# A helical minibinder against a bacterial Rieske protein

The starting design was a 71-residue minibinder whose four helices lay against loops and strands of a bacterial Rieske (2Fe-2S) protein. Nothing was measured at the bench: all structures and effects on binding were computed.

Target sequence: MSEFVAVAQADSVAEGEGRTVEVRGRRFALWRVEGAFHAIDDACPHRGGPLGAGVLQDGRVHCPLHGWAFDPRTGACLSNPERPVACYPTKVEDGVVWIDLQSSQNV

Starting binder sequence: SDAYYVERFREILANGEARRLLREFFRRNPIPRSEEEFFDNLLRYLDRNRGRSPVLEAWYELMRAEWQAIQ

The two are predicted to dock like this:
């Protein structure tokens, strides 16, 4: 079962940039990488740093608080493989980015 | 407390120079081997740049305080 919810206008997120989005009291880090959008949990499993407020460098999203690195496509943690974040399917329809709240990975 | 640090980092990284410096830092330091290595390298990097603007000074002080708190 899927439950897509609208979270952003696609043209509001530049290539290589990200931001924290909030829907139904939950926060996600939304990143645009090579034309595609990727959504992961916003809270870094280390100490809760906002992954949507970090930076993308060489395909890695870095938490601004302690530098933990994540692959935004999968939620994998490159700094500690035992601590990934959930990754959510996305789509773009009519210029709007949607996240599927029900089909997360790494749960 | 954590909410305070998150808001402060969000304000700092709204600054384009801070974002460029952080990306450059992680290009050179992609996967630190420990928290100590991360903070040692980042604080040294920020210390060299903190004089450029109040935002960079604030960033340095925030990272120094965070490192102090988790030791």
């Amino acid at each position: 079962m899927s439950e897509f919810v609208a979270v952003a206008q696609a043209d509001s997120v530049a290539e290589g940039e990200g931001r924290t989005v909030e829907v139904r009291g939950r926060r996600f880090a939304l990143w645009r990488v090579e034309g595609a959008f990727h959504a992961i949990d916003d809270a870094c499993p280390h100490r809760g740093g906002p992954l949507g407020a970090g930076v993308l460098q060489d395909g890695r999203v870095h938490c601004p608080l302690h530098g933990w690195a994540f692959d935004p496509r999968t939620g994998a943690c490159l700094s500690n493989p035992e601590r990934p974040v959930a990754c959510y399917p996305t789509k773009v329809e009519d210029g709007v980015v949607w996240i599927d709240l029900q089909s997360s990975q790494n749960v | 407390s954590d909410a305070y640090y998150v808001e402060r980092f969000r304000e700092i990284l709204a600054n384009g120079e801070a974002r460029r410096l952080l990306r450059e830092f992680f290009r050179r330091n992609p996967i630190p081997r420990s928290e100590e290595e991360f903070f040692d390298n980042l604080l040294r990097y920020l210390d060299r740049n903190r004089g450029r603007s109040p935002v960079l000074e604030a960033w340095y002080e925030l990272m120094r305080a965070e490192w102090q708190a988790i030791q």

On binder helix 1, Val6, Phe9 and Leu13 met target Pro50, Leu65 and Pro64, respectively. Helix 2 crossed target Val55, with binder Phe26 also reaching target His62 and Gly67. From helices 3 and 4, binder Phe38, Phe39 and Glu66 gathered around target His66. Each variant was made from the best design so far, called the baseline, and compared with it.

## 1. V6I and E35D

Together, V6I and E35D were predicted to improve binding, and both entered the baseline. Binder Ile6 rested on target Pro50 as valine had. On helix 3, the shorter Asp35 kept the hydrogen bond to target His46 but gave up packing against it. These contacts did not explain the gain, and neither edit was isolated.

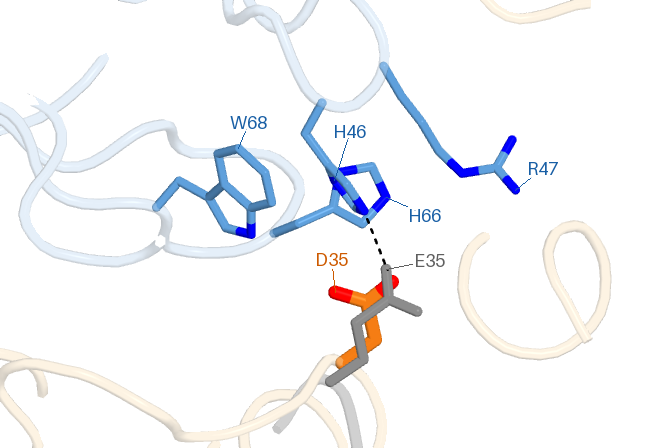
E35D near target His46, Arg47, His66 and Trp68, with the old side chain gray, the new one orange and target residues blue. Throughout, dashed lines are the polar contacts of just the one model drawn; the text goes by what most predictions agree on, which may be fewer bonds.

## 2. R23K, F26L and F39W

Predicted affinity was far lower with R23K, F26L and F39W. Binder Lys23 lacked arginine's salt bridge to target Glu17, and binder Leu26 no longer reached target Gln57, Gly67 or Arg60. Binder Trp39 hydrogen-bonded to target His66 and the Leu65 backbone, while binder Glu66 lost its hold on that histidine. The new bonds apparently could not offset the losses.

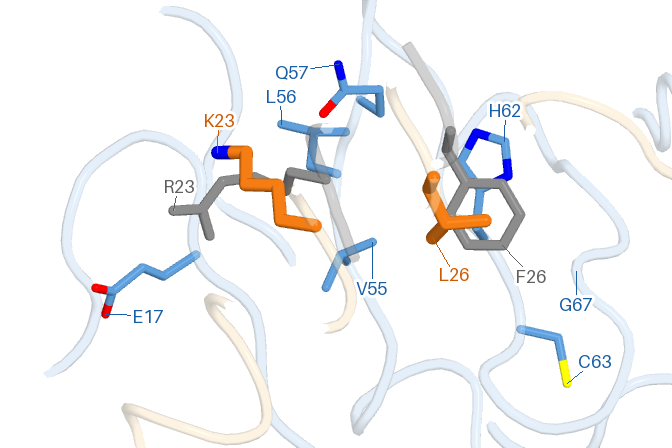
F26L and R23K beside target Glu17, Val55, Gln57, His62 and Gly67.

## 3. P30E

P30E alone ranked far lower. Binder Pro30, in the loop after helix 2, only grazed target Arg60, His62 and Ala69, and glutamate made no lasting contact. Nearby, binder Phe26 lost target Gln57 and its backbone hydrogen bond to target Arg60. Proline restricts the backbone, so it may have mattered by shaping the loop.

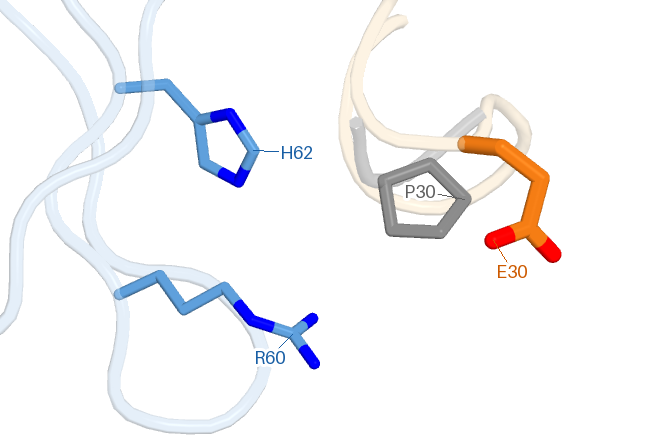
P30E near target Arg60 and His62.

## 4. F39S

F39S was predicted to be harmful. The ring of binder Phe39 had lain against target His66, which serine scarcely reached. Binder Asp35 picked up contact with that histidine, but was probably a poor substitute for a broad aromatic face.

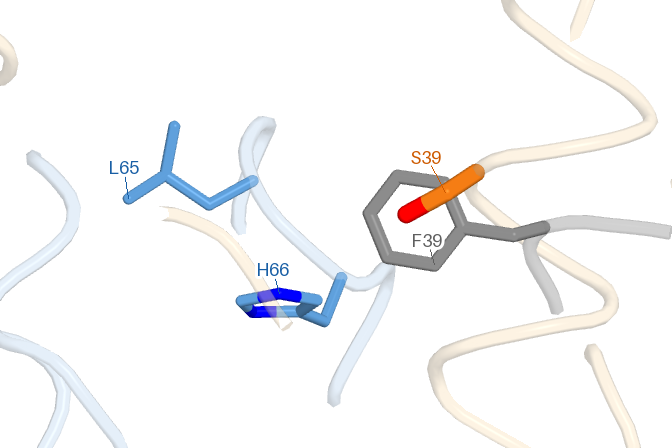
F39S beside target Leu65 and His66.

## 5. R23S

The R23S variant ranked lower. Binder Arg23 had both paired with target Glu17 and leaned on target Val55, whereas serine only brushed target Val55 and Gln57. Arginine offers a long aliphatic stem as well as a charge, and losing either could have mattered.

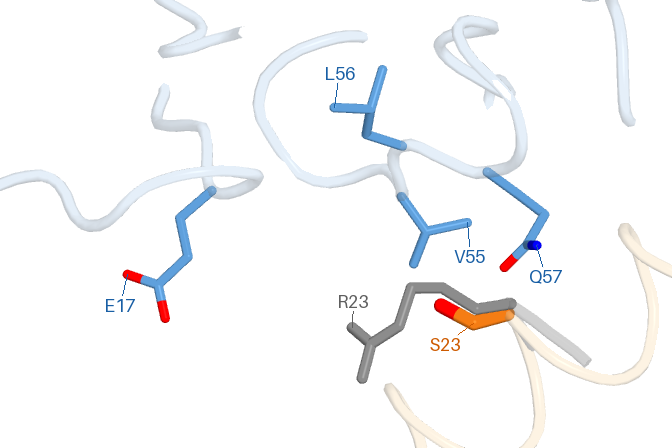
R23S with target Glu17, Val55, Leu56 and Gln57.

## 6. F38V and F39V

Combining F38V and F39V was predicted to impair binding severely. Binder Phe38 had spanned target Leu65, His66 and Gly67; valine there kept only the histidine, which binder Val39 hardly touched. Valine is nonpolar but short and less suited to a helix, so hydrophobicity alone seemed insufficient on helix 3.

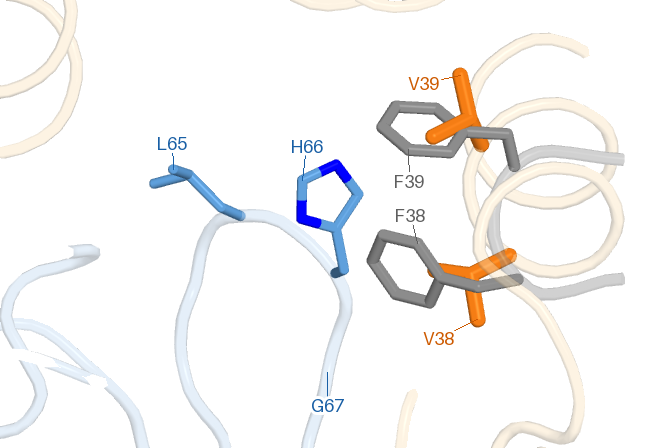
F38V and F39V against target Leu65, His66 and Gly67.

## 7. D2Y, F26L and I70Y

With D2Y, F26L and I70Y, the design ranked much lower. Both new tyrosines lay against target Arg47, and binder Tyr2 also hydrogen-bonded to its backbone. Binder Leu26 again kept target Val55 and His62 but lost Gln57, Gly67 and Arg60. Its presence in two large setbacks made F26L a suspect, although it was never tried alone.

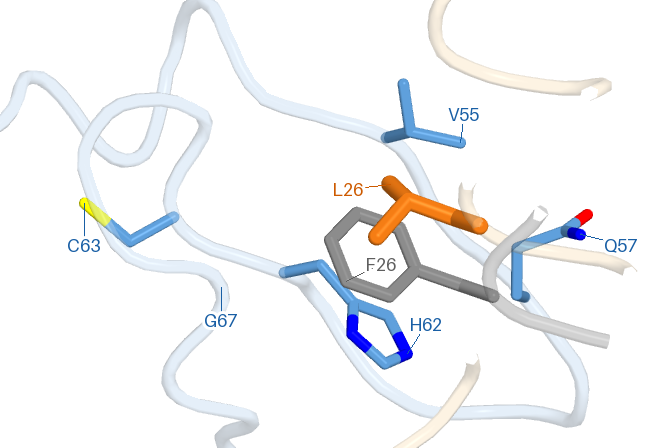
F26L among target Val55, Gln57, His62, Cys63 and Gly67.

## 8. I6V, F9Y and I31M

The edits I6V, F9Y and I31M gave a much lower predicted affinity. Binder Val6 stayed on target Pro50, binder Tyr9 added a hydrogen bond to the backbone of target Pro64, and Met31 in the binder loop touched target Ser79 as well as Leu78. These contacts did not explain the drop. An indirect cost was possible, since binder Phe26 lost target Gln57 and Arg60.

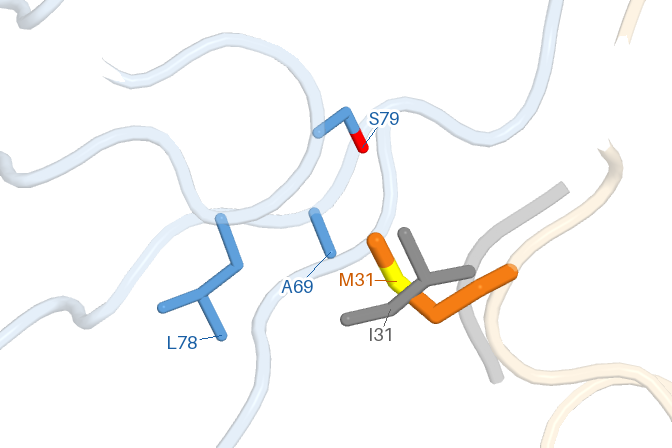
I31M near target Ala69, Leu78 and Ser79.

## 9. E66Y

E66Y was predicted to be helpful and was carried forward. On helix 4, glutamate had hydrogen-bonded to and lain against target His66; tyrosine covered both that residue and target Leu65. An aromatic ring probably suited this partly nonpolar loop better than a carboxylate did. Elsewhere, binder Asp2 gained a salt bridge to target Arg47, and binder Ile6 reached target Leu65.

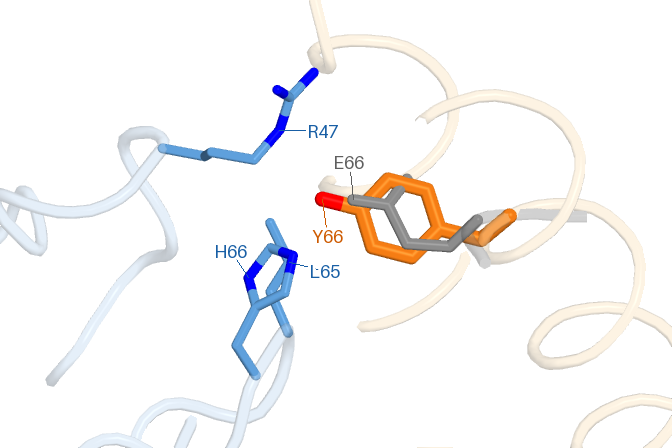
E66Y beside target Arg47, Leu65 and His66.

## 10. D2G, R23M and F26Y

D2G, R23M and F26Y together were predicted to be very harmful. Binder Gly2 forfeited the salt bridge to target Arg47, and binder Arg10 lost one to target Asp42. Binder Met23 and Tyr26 kept their predecessors' contacts. The missing charge pairs offered one explanation, though a cost of burying the tyrosine hydroxyl could not be excluded.

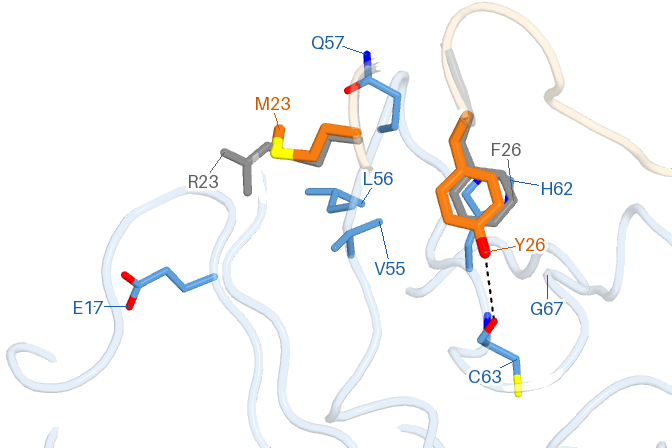
F26Y and R23M with target Glu17, Val55, Gln57, His62 and Gly67.

## 11. R10H, L22W and F26Q

The variant bearing R10H, L22W and F26Q ranked far below the baseline. Binder His10 lacked arginine's salt bridge to target Asp42 and hydrogen bond to target Thr20. Binder Trp22 left target Val55 for Pro64, and binder Gln26 lost target Gln57, Arg60, His62 and Gly67; both now hydrogen-bonded to the backbone of target Ala53. Adding bulk while removing a ring one turn away may have reseated helix 2.

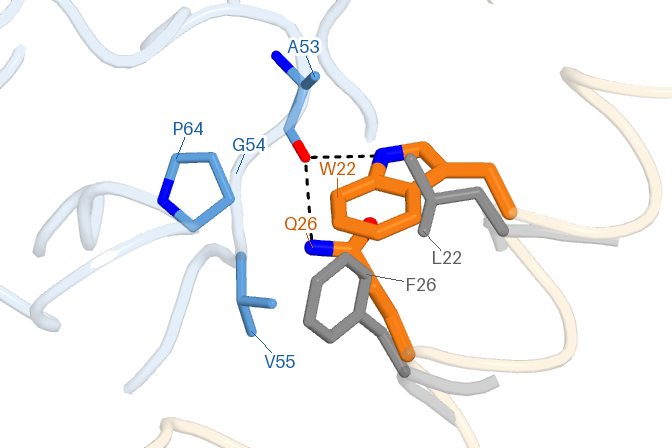
F26Q and L22W near target Ala53, Gly54, Val55 and Pro64, with the old binder laid onto the new pose.

## 12. F9L, R19P and I70V

Predicted affinity was higher with F9L, R19P and I70V, and all three joined the baseline. Binder Leu9 touched target Pro64 in addition to Leu65, and binder Leu22 also reached that proline. Meanwhile, binder Pro19 gave up a salt bridge to target Glu17, and binder Val70 largely withdrew from target Arg47 and His66. A closer nonpolar fit may have outweighed those losses, but no single edit could be credited.

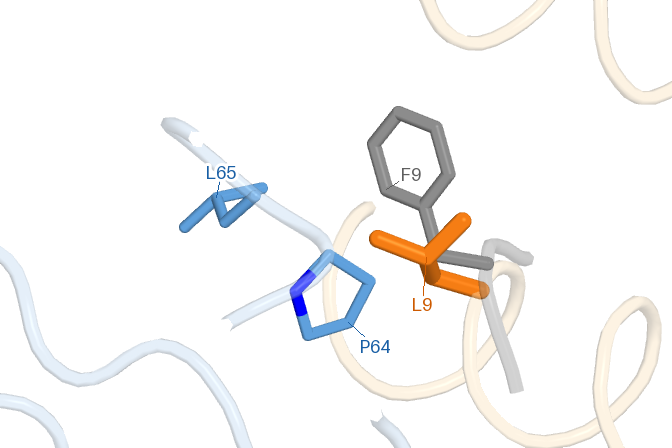
F9L against target Pro64 and Leu65.

## 13. F38Y

F38Y was predicted to be harmless but no help, so the baseline stood. Binder Tyr38 preserved the packing across target Leu65, His66 and Gly67 and added a hydrogen bond to the backbone of target Pro64. That bond may only have repaid the cost of taking a hydroxyl out of water.

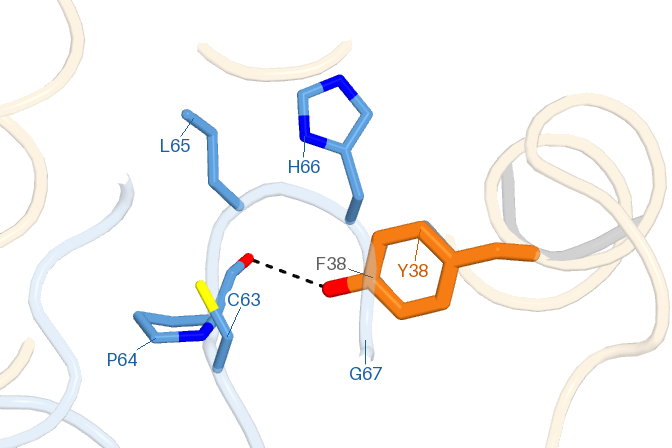
F38Y along target residues Cys63 to Gly67.

## 14. L9N, F26Y and Y66I

The combination of L9N, F26Y and Y66I was predicted to impair binding greatly. Binder Asn9 lost target Leu65. Binder Ile66 only skimmed target Leu65 and His66, without the hydrogen bonds to target Arg47 and His66 that tyrosine made in this baseline. Binder Tyr26 kept the earlier contacts and added target Gln57. Uncovering target Leu65 was thus a plausible cause, though F26Y had now accompanied two large drops.

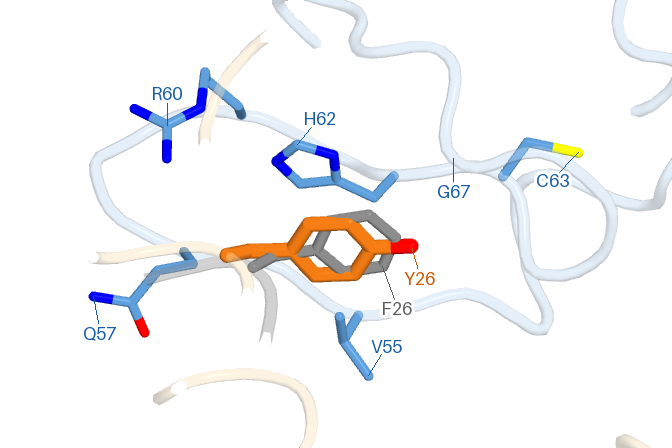
F26Y among target Val55, Gln57, Arg60, His62 and Gly67.

## 15. P19K and F38Y

Pairing P19K with F38Y left predicted affinity about the same, and neither was kept. Binder Lys19 lay on target Val55 and hydrogen-bonded to the backbone of target Ala53 and Gly54, while binder Tyr38 repeated its bond to target Pro64. Extra hydrogen bonds again brought no evident return, perhaps because water could satisfy the same groups.

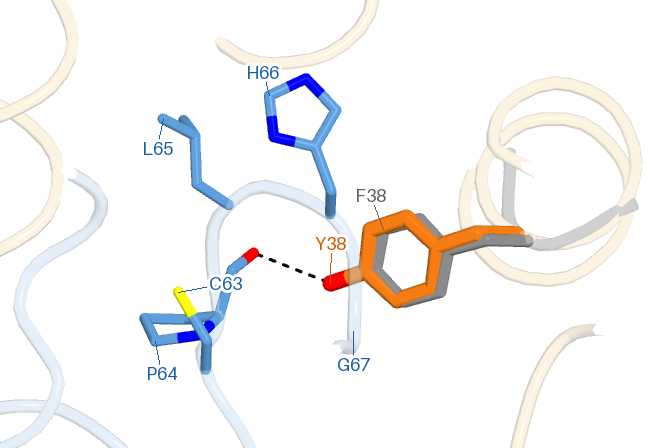
F38Y beside target Pro64, Leu65, His66 and Gly67.

## 16. P19K and I31L

P19K with I31L ranked roughly level with the baseline, which was retained. Binder Lys19 again bonded to the target backbone, while binder Leu31 loosened the contact with target Leu78. Either both edits mattered little or their effects cancelled.

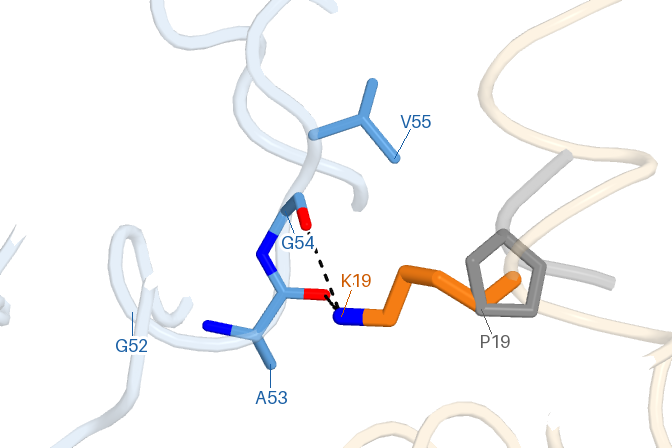
P19K near target Gly52, Ala53, Gly54 and Val55.

## 17. D35A

D35A made little difference to predicted affinity and was not adopted. Binder Asp35 had hydrogen-bonded to target His46 and rested against both it and target His66; alanine kept only a glancing contact with the latter. The polar contact therefore appeared dispensable in this baseline.

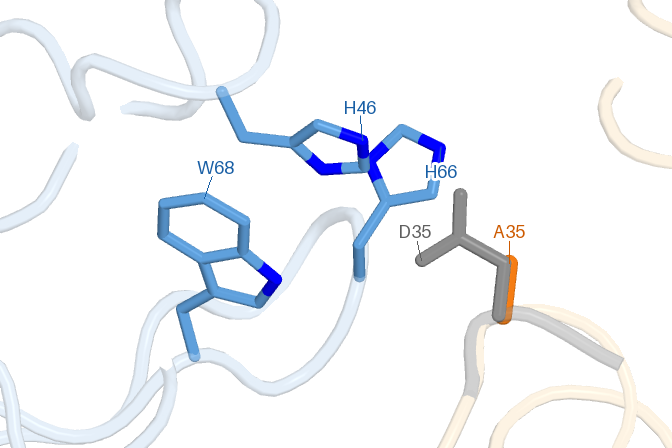
D35A with target His46, His66 and Trp68.

## 18. F26H

F26H was predicted to be about neutral, leaving the baseline unchanged. Binder His26 lost target Val55 and Gly67, but touched target Gln57, kept the backbone bond to target Arg60, and added a hydrogen bond to its packing with target His62. A flat ring with a polar partner apparently made up for the smaller nonpolar surface.

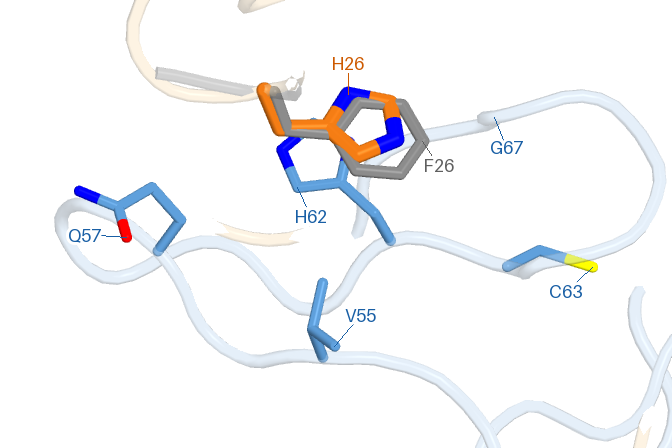
F26H among target Val55, Gln57, His62, Cys63 and Gly67.

## What this target wants from a binder

The best design was variant 12, which ranked far higher than the start and had a confidently predicted interface. It carried V6I, F9L, R19P, E35D, E66Y and I70V.

Final binder sequence: SDAYYIERLREILANGEAPRLLREFFRRNPIPRSDEEFFDNLLRYLDRNRGRSPVLEAWYELMRAYWQAVQ

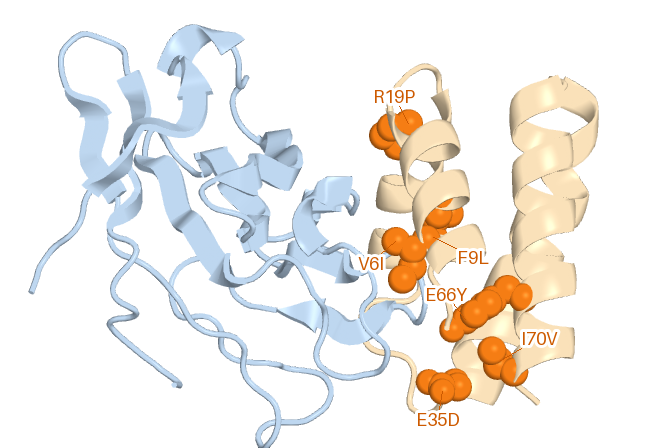
The whole final complex, with the target pale blue, the binder pale orange and side chains that differ from the start as orange spheres.

The predictions favored enclosing the target loop of Pro64, Leu65 and His66 with nonpolar and aromatic side chains. Binder Ile6, Leu9, Leu13 and Leu22 supplied aliphatic surface, and binder positions 38, 39 and 66 supplied rings. Single edits supported phenylalanine over serine at 39 and tyrosine over glutamate at 66, while 38 accepted phenylalanine or tyrosine.

Along the target strands bearing Val55 and His62, the predictions favored binder Arg23 over serine, phenylalanine or histidine at binder position 26, and Pro30 over glutamate in the following loop. Leucine, glutamine and tyrosine at 26 appeared only in much lower-ranked variants, always alongside other edits. The same caution applied to removing the salt bridges from binder Asp2 and Arg10 to target Arg47 and Asp42.

Binder positions 19 and 35 seemed more tolerant, and added hydrogen bonds did not reliably raise predicted affinity. Above all, the predictions argued against swapping the rings around target His66 for small side chains, or assuming that a residue such as binder Pro30 was expendable because it made little contact.